# Fitting a minibinder to a ParB/Sulfiredoxin domain

The surface this binder covers combines nonpolar and aromatic side chains, on the target's strands and N-terminal stretch, with neighboring polar loops. The target is a ParB/Sulfiredoxin domain-containing protein from Bacteroidales, and the binder has 67 residues in three helices and a tail.

Target sequence: MSIPLEKIDLPIELITPDLAKQYLKKNSSCNKVLDECKVNFIIERIISGKWDSNGDAIYFDHGDVLVNGQHRMHAIIRSGIPLYIRVFRMPTEE

Starting binder: SAEEARRRALKEEFEPRIERAVAEHGGRLSSQGLADVLMRIMAKYPRSERHLYMQVFFEAAGFTVDD

Here is the predicted structure of the unmutated complex.
């Protein structure tokens, strides 16, 4: 089974704590209840310098609704450390 | 569970569509190319399930899903 991840070009954003707070204002109501263990794991990887962005992306539906990435957004806020993250946004309906 | 089986079936449907799109675009997809595939998939499925289909679609593309 081929994995197309390295063949997909997504823009990278530097996501600061302030930007993460803005993105969470439009967190999808269909996202799971926040898992504190996942947030803490991500924080530990960020602080230790072991965060690997390969294979990571956040993505938004129309209207900038955050469909994936809520744990990373919380981890950025709580650690105070921005991350470079690949971002996908559904094009605006035309 | 039934949910897990459905997610697996959708992933198996989406993977070849993404692979075909990559091949048709010279071995790489832009963000717009990926969006075009996703929009065609969304047109076939109920709007109430968009969250599920987006997540499975990105999992099929090789991204970690963390909702």
């Amino acid at each position: 089974m081929s994995i197309p991840l390295e063949k997909i070009d997504l823009p990278i954003e530097l996501i600061t704590p302030d930007l993460a707070k803005q993105y969470l204002k439009k967190n999808s109501s269909c996202n799971k209840v926040l898992d504190e263990c996942k947030v803490n794991f991500i924080i530990e990887r960020i602080i230790s310098g072991k965060w690997d962005s390969n294979g990571d992306a956040i993505y938004f539906d129309h209207g900038d609704v955050l469909v994936n990435g809520q744990h990373r957004m919380h981890a950025i806020i709580r650690s105070g450390i921005p991350l470079y993250i690949r971002v996908f946004r559904m094009p605006t309906e035309e | 569970s039934a949910e897990e089986a459905r997610r697996r079936a959708l992933k198996e449907e989406f993977e070849p569509r993404i692979e075909r799109a990559v091949a048709e675009h010279g071995g790489r997809l832009s963000s717009q190319g990926l969006a075009d595939v996703l929009m065609r998939i969304m047109a076939k499925y109920p709007r109430s399930e968009r969250h599920l289909y987006m997540q499975v679609f990105f999992e099929a593309a090789g991204f970690t899903v963390d909702d």

All structures and binding changes here are computed predictions, not observations. Each trial alters the current lead, the best binder so far.

## Trial 1

Is the starting binder improved by Ser31Glu/His51Arg/Phe58Leu/Ala61Leu? Ser31 shares a backbone hydrogen bond with target Asp9, His51 meets target Cys30, Asn31 and Val67, Phe58 covers target Tyr59 and Phe88, and Ala61 grazes target Leu5 and Ile8.

It appears so: predicted binding improves, and this becomes the current lead. Glu31 reaches target Leu10, Pro11, Phe88 and Arg89, while Arg51 hydrogen-bonds to target Cys30 and Asn31. Leu58 meets target Asn68, and Leu61 target Ile8. Broader packing may help, but no single substitution can take credit.

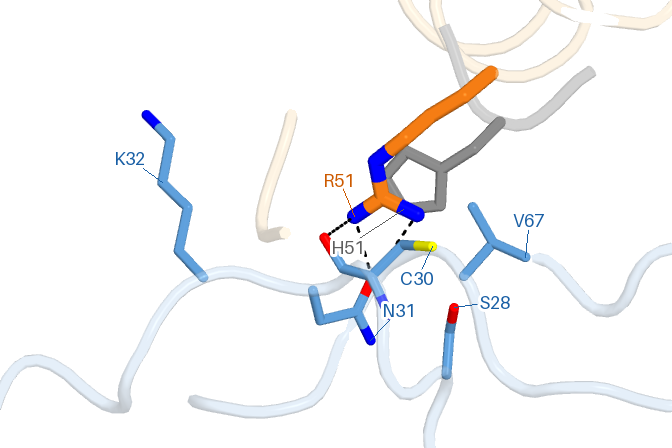
His51Arg (old side chain gray, new orange) beside target Cys30, Asn31 and Val67 (blue). These views use one predicted model apiece and draw its polar contacts as dashes; a bond that most other predictions lack is treated as absent in the text.

## Trial 2

Met54 rests on target Tyr59 and Val67. Can you say whether Met54Glu raises binding?

It doesn't; predicted binding is flat, and methionine stays. Glu54 hydrogen-bonds to target Tyr59 but approaches target Asp61, whose like charge may cancel the gain.

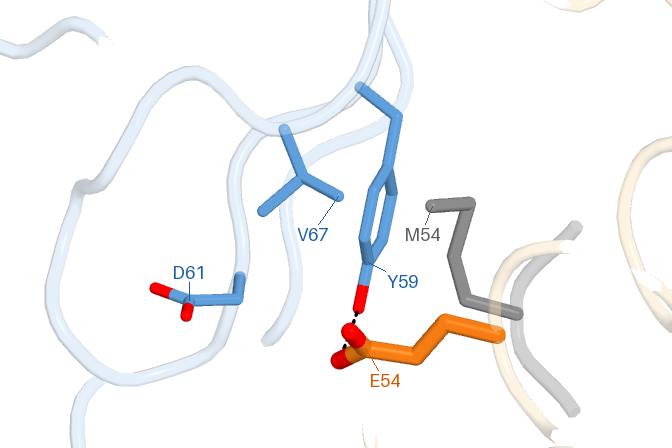
Met54Glu with target Tyr59, Asp61 and Val67.

## Trial 3

Leu34 nestles among target Ile8, Leu10 and Phe88. Is Leu34Ile likely to make the binder stickier?

No, it is predicted to be less sticky. Ile34 keeps the same partners, so contacts alone explain little; branching nearer the backbone may suit this helix poorly.

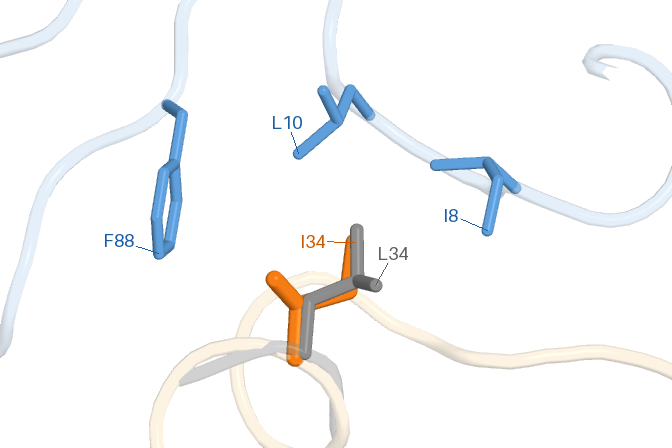
Leu34Ile with target Ile8, Leu10 and Phe88.

## Trial 4

Leu29, in a binder loop, pairs its backbone with target Lys7 and Asp9. Is Leu29Phe likely to harm binding?

Yes, the predicted harm is large. Phe29 keeps those bonds and touches target Ile8, but the first helix's contacts shift, suggesting the ring is hard to accommodate.

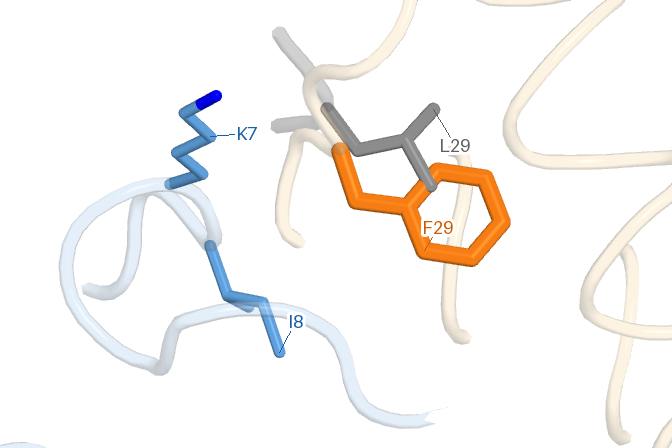
Leu29Phe beside target Lys7 and Ile8.

## Trial 5

Is Leu34Met, replacing the leucine against target Ile8, Leu10 and Phe88, harmful or helpful?

Harmful, the prediction says. Methionine, like isoleucine, reaches the same residues, so leucine's shape probably matters beyond its greasiness.

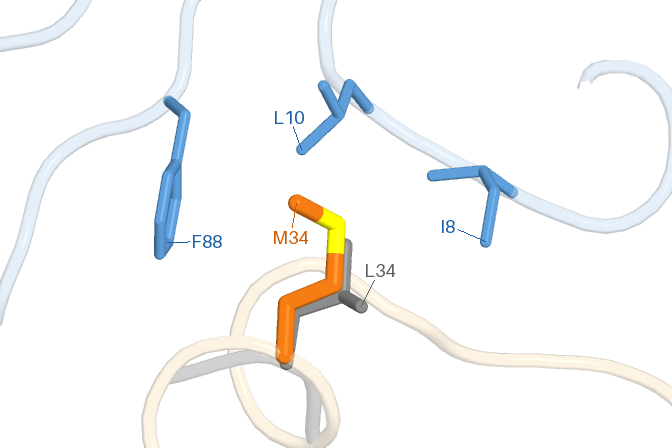
Leu34Met with target Ile8, Leu10 and Phe88.

## Trial 6

Is the binder improved by Arg28Ile/Leu38Ile/Met39Ile/Leu61Arg? Arg28 forms a salt bridge with target Asp9, Leu38 and Met39 share target Met90, and Leu61 touches target Ile8.

It appears not; predicted binding worsens greatly, with no reliable placement of the binder. Losing the bridge and putting charge against a nonpolar patch are plausible causes.

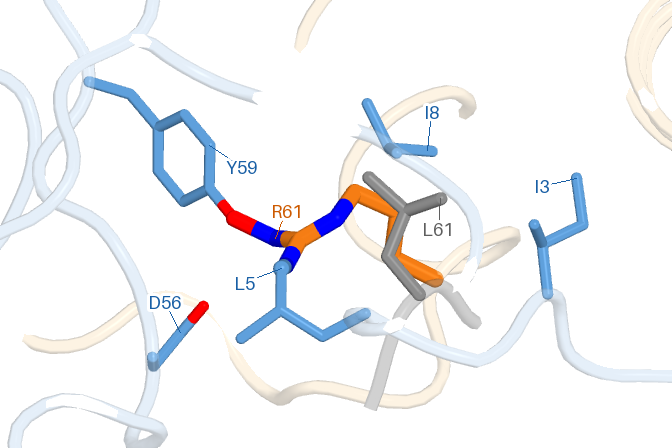
Leu61Arg with target Ile3, Leu5 and Ile8.

## Trial 7

Does Leu38Arg/Phe57Leu/Leu61Ile/Asp66Gly raise binding? Leu38 and Phe57 lean on target Phe88, Leu61 on target Ile8, and Asp66 bonds to target His71 and Arg72.

It doesn't; predicted binding drops sharply, and the bound arrangement is uncertain. Buried charge or a loosened tail could be responsible.

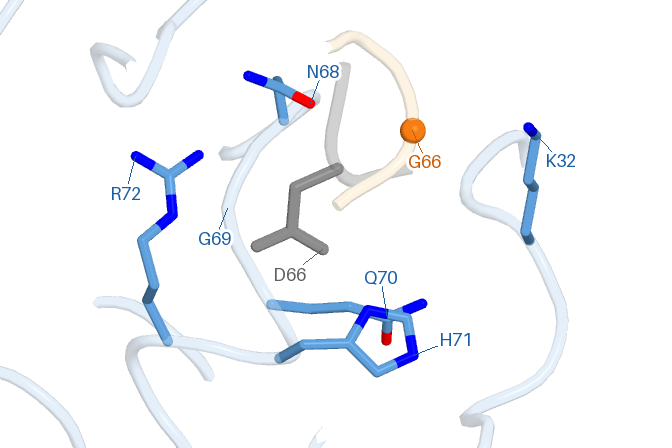
Asp66Gly with target Asn68, His71 and Arg72.

## Trial 8

Glu15, in the binder's first helix, touches target Met1. Is Glu15Gln likely to make the binder stickier?

No, predicted binding is about unchanged, and glutamate stays. Gln15 hydrogen-bonds to the backbone of target Met1; the negative charge seems dispensable.

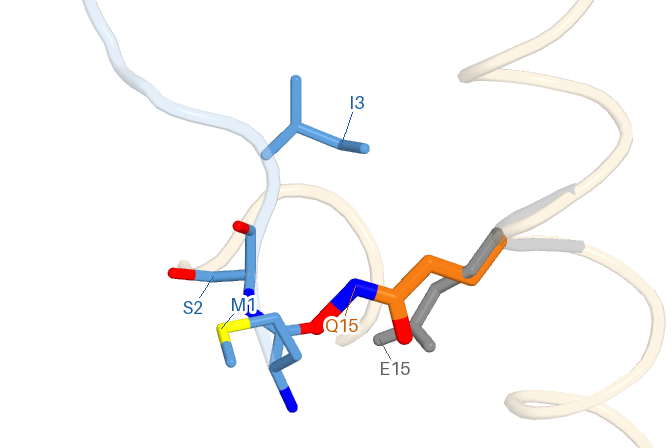
Glu15Gln beside target Met1, Ser2 and Ile3.

## Trial 9

Val65, in the binder's tail, only brushes target Asn68. Is Val65Ala likely to be harmful?

Yes, severely so in the prediction. Ala65 grazes target Lys38 and Asn68, and the contacts don't explain the loss. Perhaps valine helps keep the tail extended.

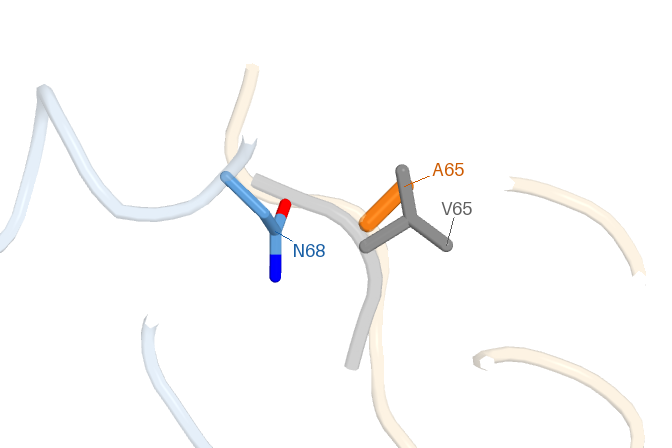
Val65Ala beside target Asn68.

## Trial 10

Is Glu15Leu/Met39Glu/Arg51Glu/Met54Tyr harmful or helpful? Glu15 touches target Met1; Met39, target His62, Met90 and Pro91; Arg51, target Cys30 and Asn31; and Met54, target Tyr59 and Val67.

Harmful, as modelled. Leu15 and Tyr54 add packing, but Glu39 sits near target Glu93, and Glu51 loses arginine's hydrogen bonds. Repulsion and lost bonds may outweigh the additions.

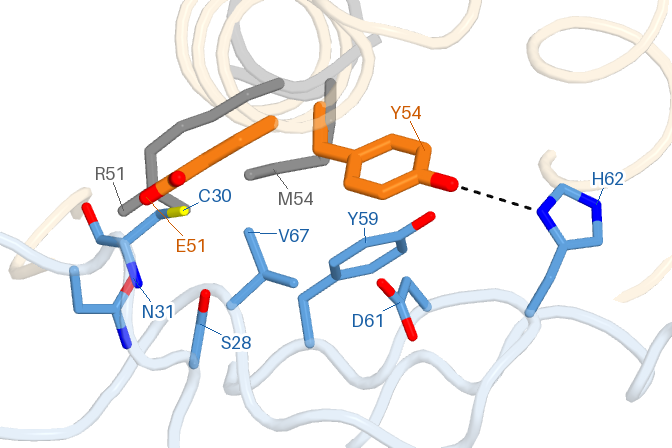
Arg51Glu/Met54Tyr with target Cys30, Asn31, Tyr59 and Val67.

## Trial 11

Is the binder improved by Arg51Glu alone, replacing the arginine bonded to target Cys30 and Asn31?

It appears not; predicted binding worsens. Glu51 instead bonds to target Ser28 and touches target Val67. A carboxylate cannot donate a hydrogen bond to a backbone carbonyl, which may be why arginine suits this loop better.

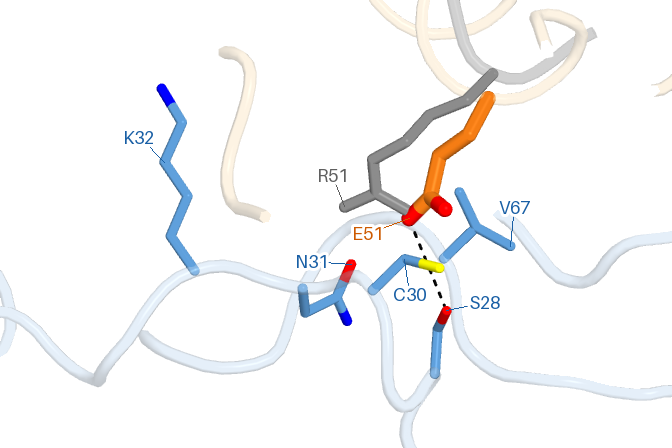
Arg51Glu with target Ser28, Cys30, Asn31 and Val67.

## Trial 12

Binder Ala60 pairs its backbone with target Ile3. Would you say Ala60Gln raises binding?

It doesn't; it lowers predicted binding. Gln60 finds no lasting partner, so its bulk may prevent the backbones from meeting.

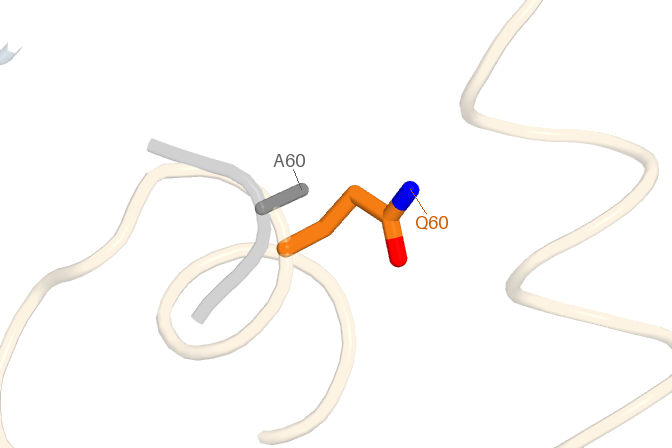
Ala60Gln, with no target residue near enough to draw.

## Trial 13

Is Glu19Leu/Leu34Met/Leu38Ala/Arg51Lys likely to make the binder stickier? Glu19 touches target Ile3, both leucines meet target Phe88, and Arg51 bonds to target Cys30 and Asn31.

No, less sticky by prediction. Leu19 adds target Met1, Met34 keeps its partners and Lys51 retains the bonds, but Ala38 loses target Tyr59 and Phe88. That gap may contribute, alongside Leu34Met, already unfavorable alone.

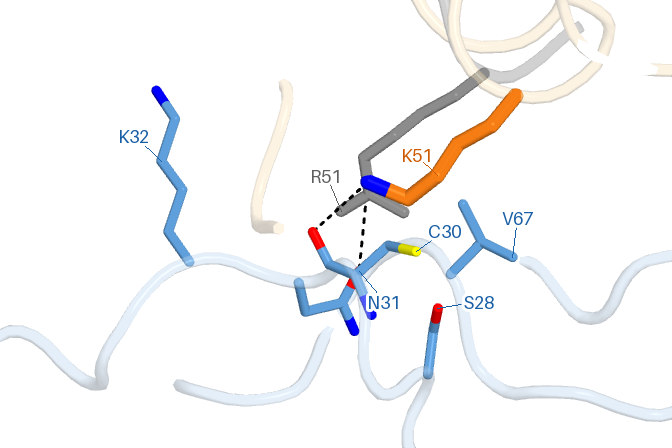
Arg51Lys with target Cys30, Asn31 and Val67.

## Trial 14

Is Glu15Lys, reversing the charge that lies against target Met1, likely to harm binding?

No, it is predicted to be neutral, and the current lead stands. Lys15 touches target Met1 and bonds to its backbone, again suggesting indifference to charge.

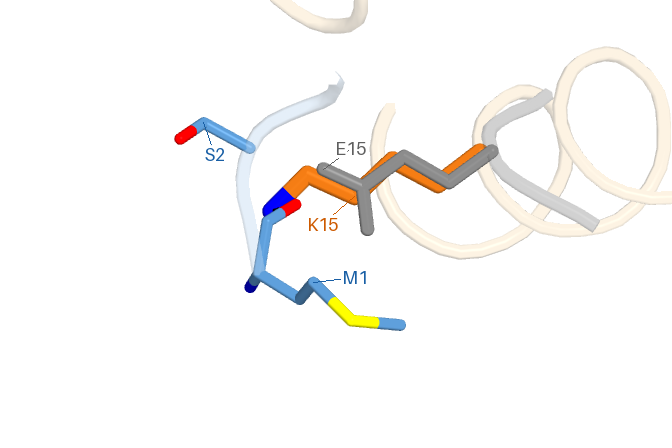
Glu15Lys beside target Met1 and Ser2.

## Trial 15

In the binder's tail, Thr64 bonds through its backbone to target Gly55 and Asn68. Is Thr64Asp harmful or helpful?

Helpful, the prediction says, and it joins the current lead. Asp64 keeps those bonds and adds a salt bridge to target Arg72, which probably outweighs the like charge of nearby target Asp56.

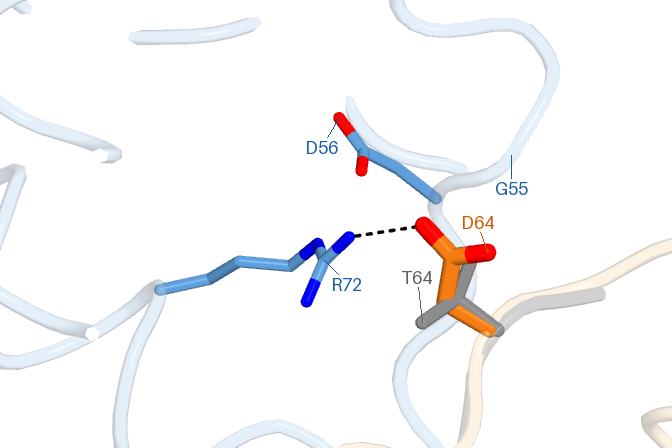
Thr64Asp with target Gly55, Asp56 and Arg72.

## Trial 16

Binder Asp66 hydrogen-bonds to the backbones of target His71 and Arg72 and pairs with the latter's charge. Is the binder improved by Asp66Gly alone?

It appears not; predicted binding is far worse. Gly66 bonds instead to target Lys32, Val67 and Gln70. The carboxylate likely anchors the tail at the start of a target helix, where exposed amides welcome negative charge.

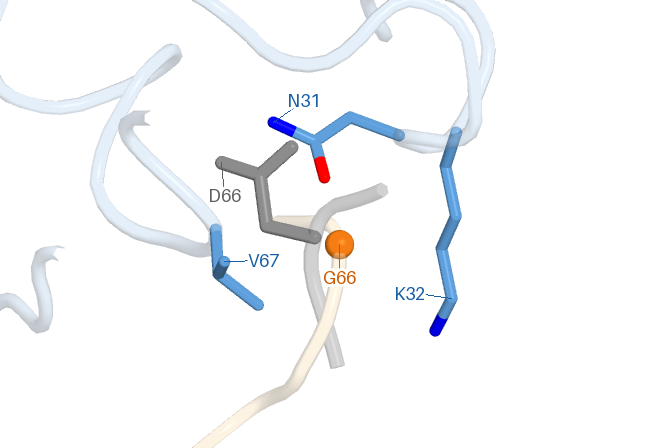
Asp66Gly near target Asn31, Lys32 and Val67, with the old binder overlaid on the new pose.

## Trial 17

Does Leu38Phe/Arg50Tyr/Leu58Ile/Leu61Lys raise binding? Leu38 contacts target Tyr59, Phe88 and Met90, Arg50 skims target Glu93, Leu58 meets target Asn68, and Leu61 target Ile8.

It doesn't; predicted binding falls steeply, leaving no trustworthy structure. Crowding by Phe38 or the charge of Lys61 might disrupt the binder's nonpolar face.

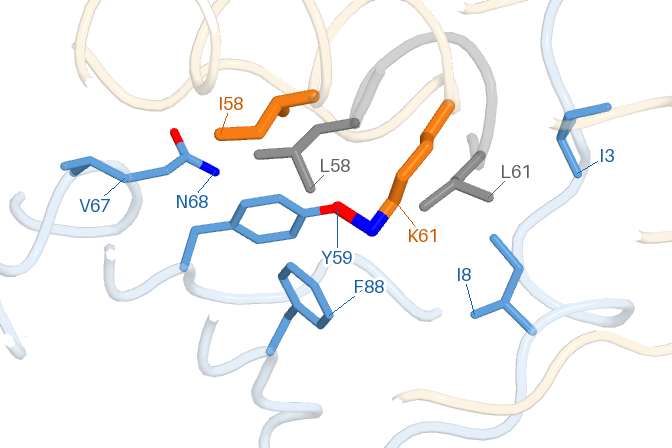
Leu58Ile/Leu61Lys with target Ile8, Tyr59, Asn68 and Phe88.

## Trial 18

Binder Phe63 spreads across target Leu5, Leu10, Gly55, Asp56, Ala57 and Arg86. Is Phe63Leu likely to make the binder stickier?

Yes, it is predicted to be stickier, and it is kept. Leu63 touches only target Leu5, Gly55 and Ala57. Reduced contact doesn't explain a gain, though the smaller side chain may fit with less strain.

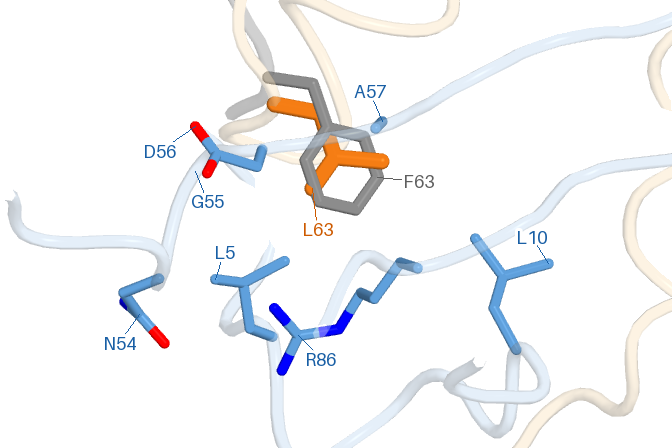
Phe63Leu with target Leu5, Gly55, Ala57 and Arg86.

## What this target wants

The best design carries Ser31Glu/His51Arg/Phe58Leu/Ala61Leu/Phe63Leu/Thr64Asp and is predicted to bind far better than the start.

Final binder: SAEEARRRALKEEFEPRIERAVAEHGGRLSEQGLADVLMRIMAKYPRSERRLYMQVFLEALGLDVDD

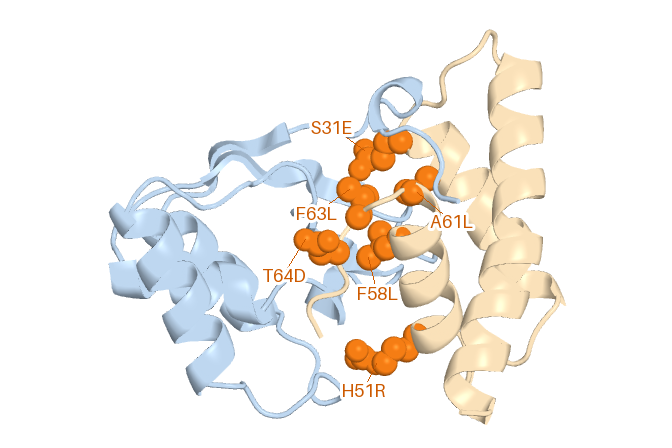
The final complex, target pale blue and binder pale orange, with side chains changed from the start as orange spheres.

The predictions favor a nonpolar center over target Leu5, Ile8, Leu10 and Phe88. Leucine beats the alternatives tried at binder positions 29, 34 and 63. It also seems to suit 38 and 61, although those change only in combinations.

Around that center, they favor aspartates at binder positions 64 and 66 facing target Arg72, a hydrogen-bond donor such as arginine at 51, small alanine at 60, and valine at 65 despite its slight contact. Binder position 15 tolerates either charge, and 54 accepts glutamate without gain.

They argue against a ring at binder position 29, an acid at 51 and trimming 65 or 66, and, less certainly, against placing charge in the nonpolar center at 38 or 61.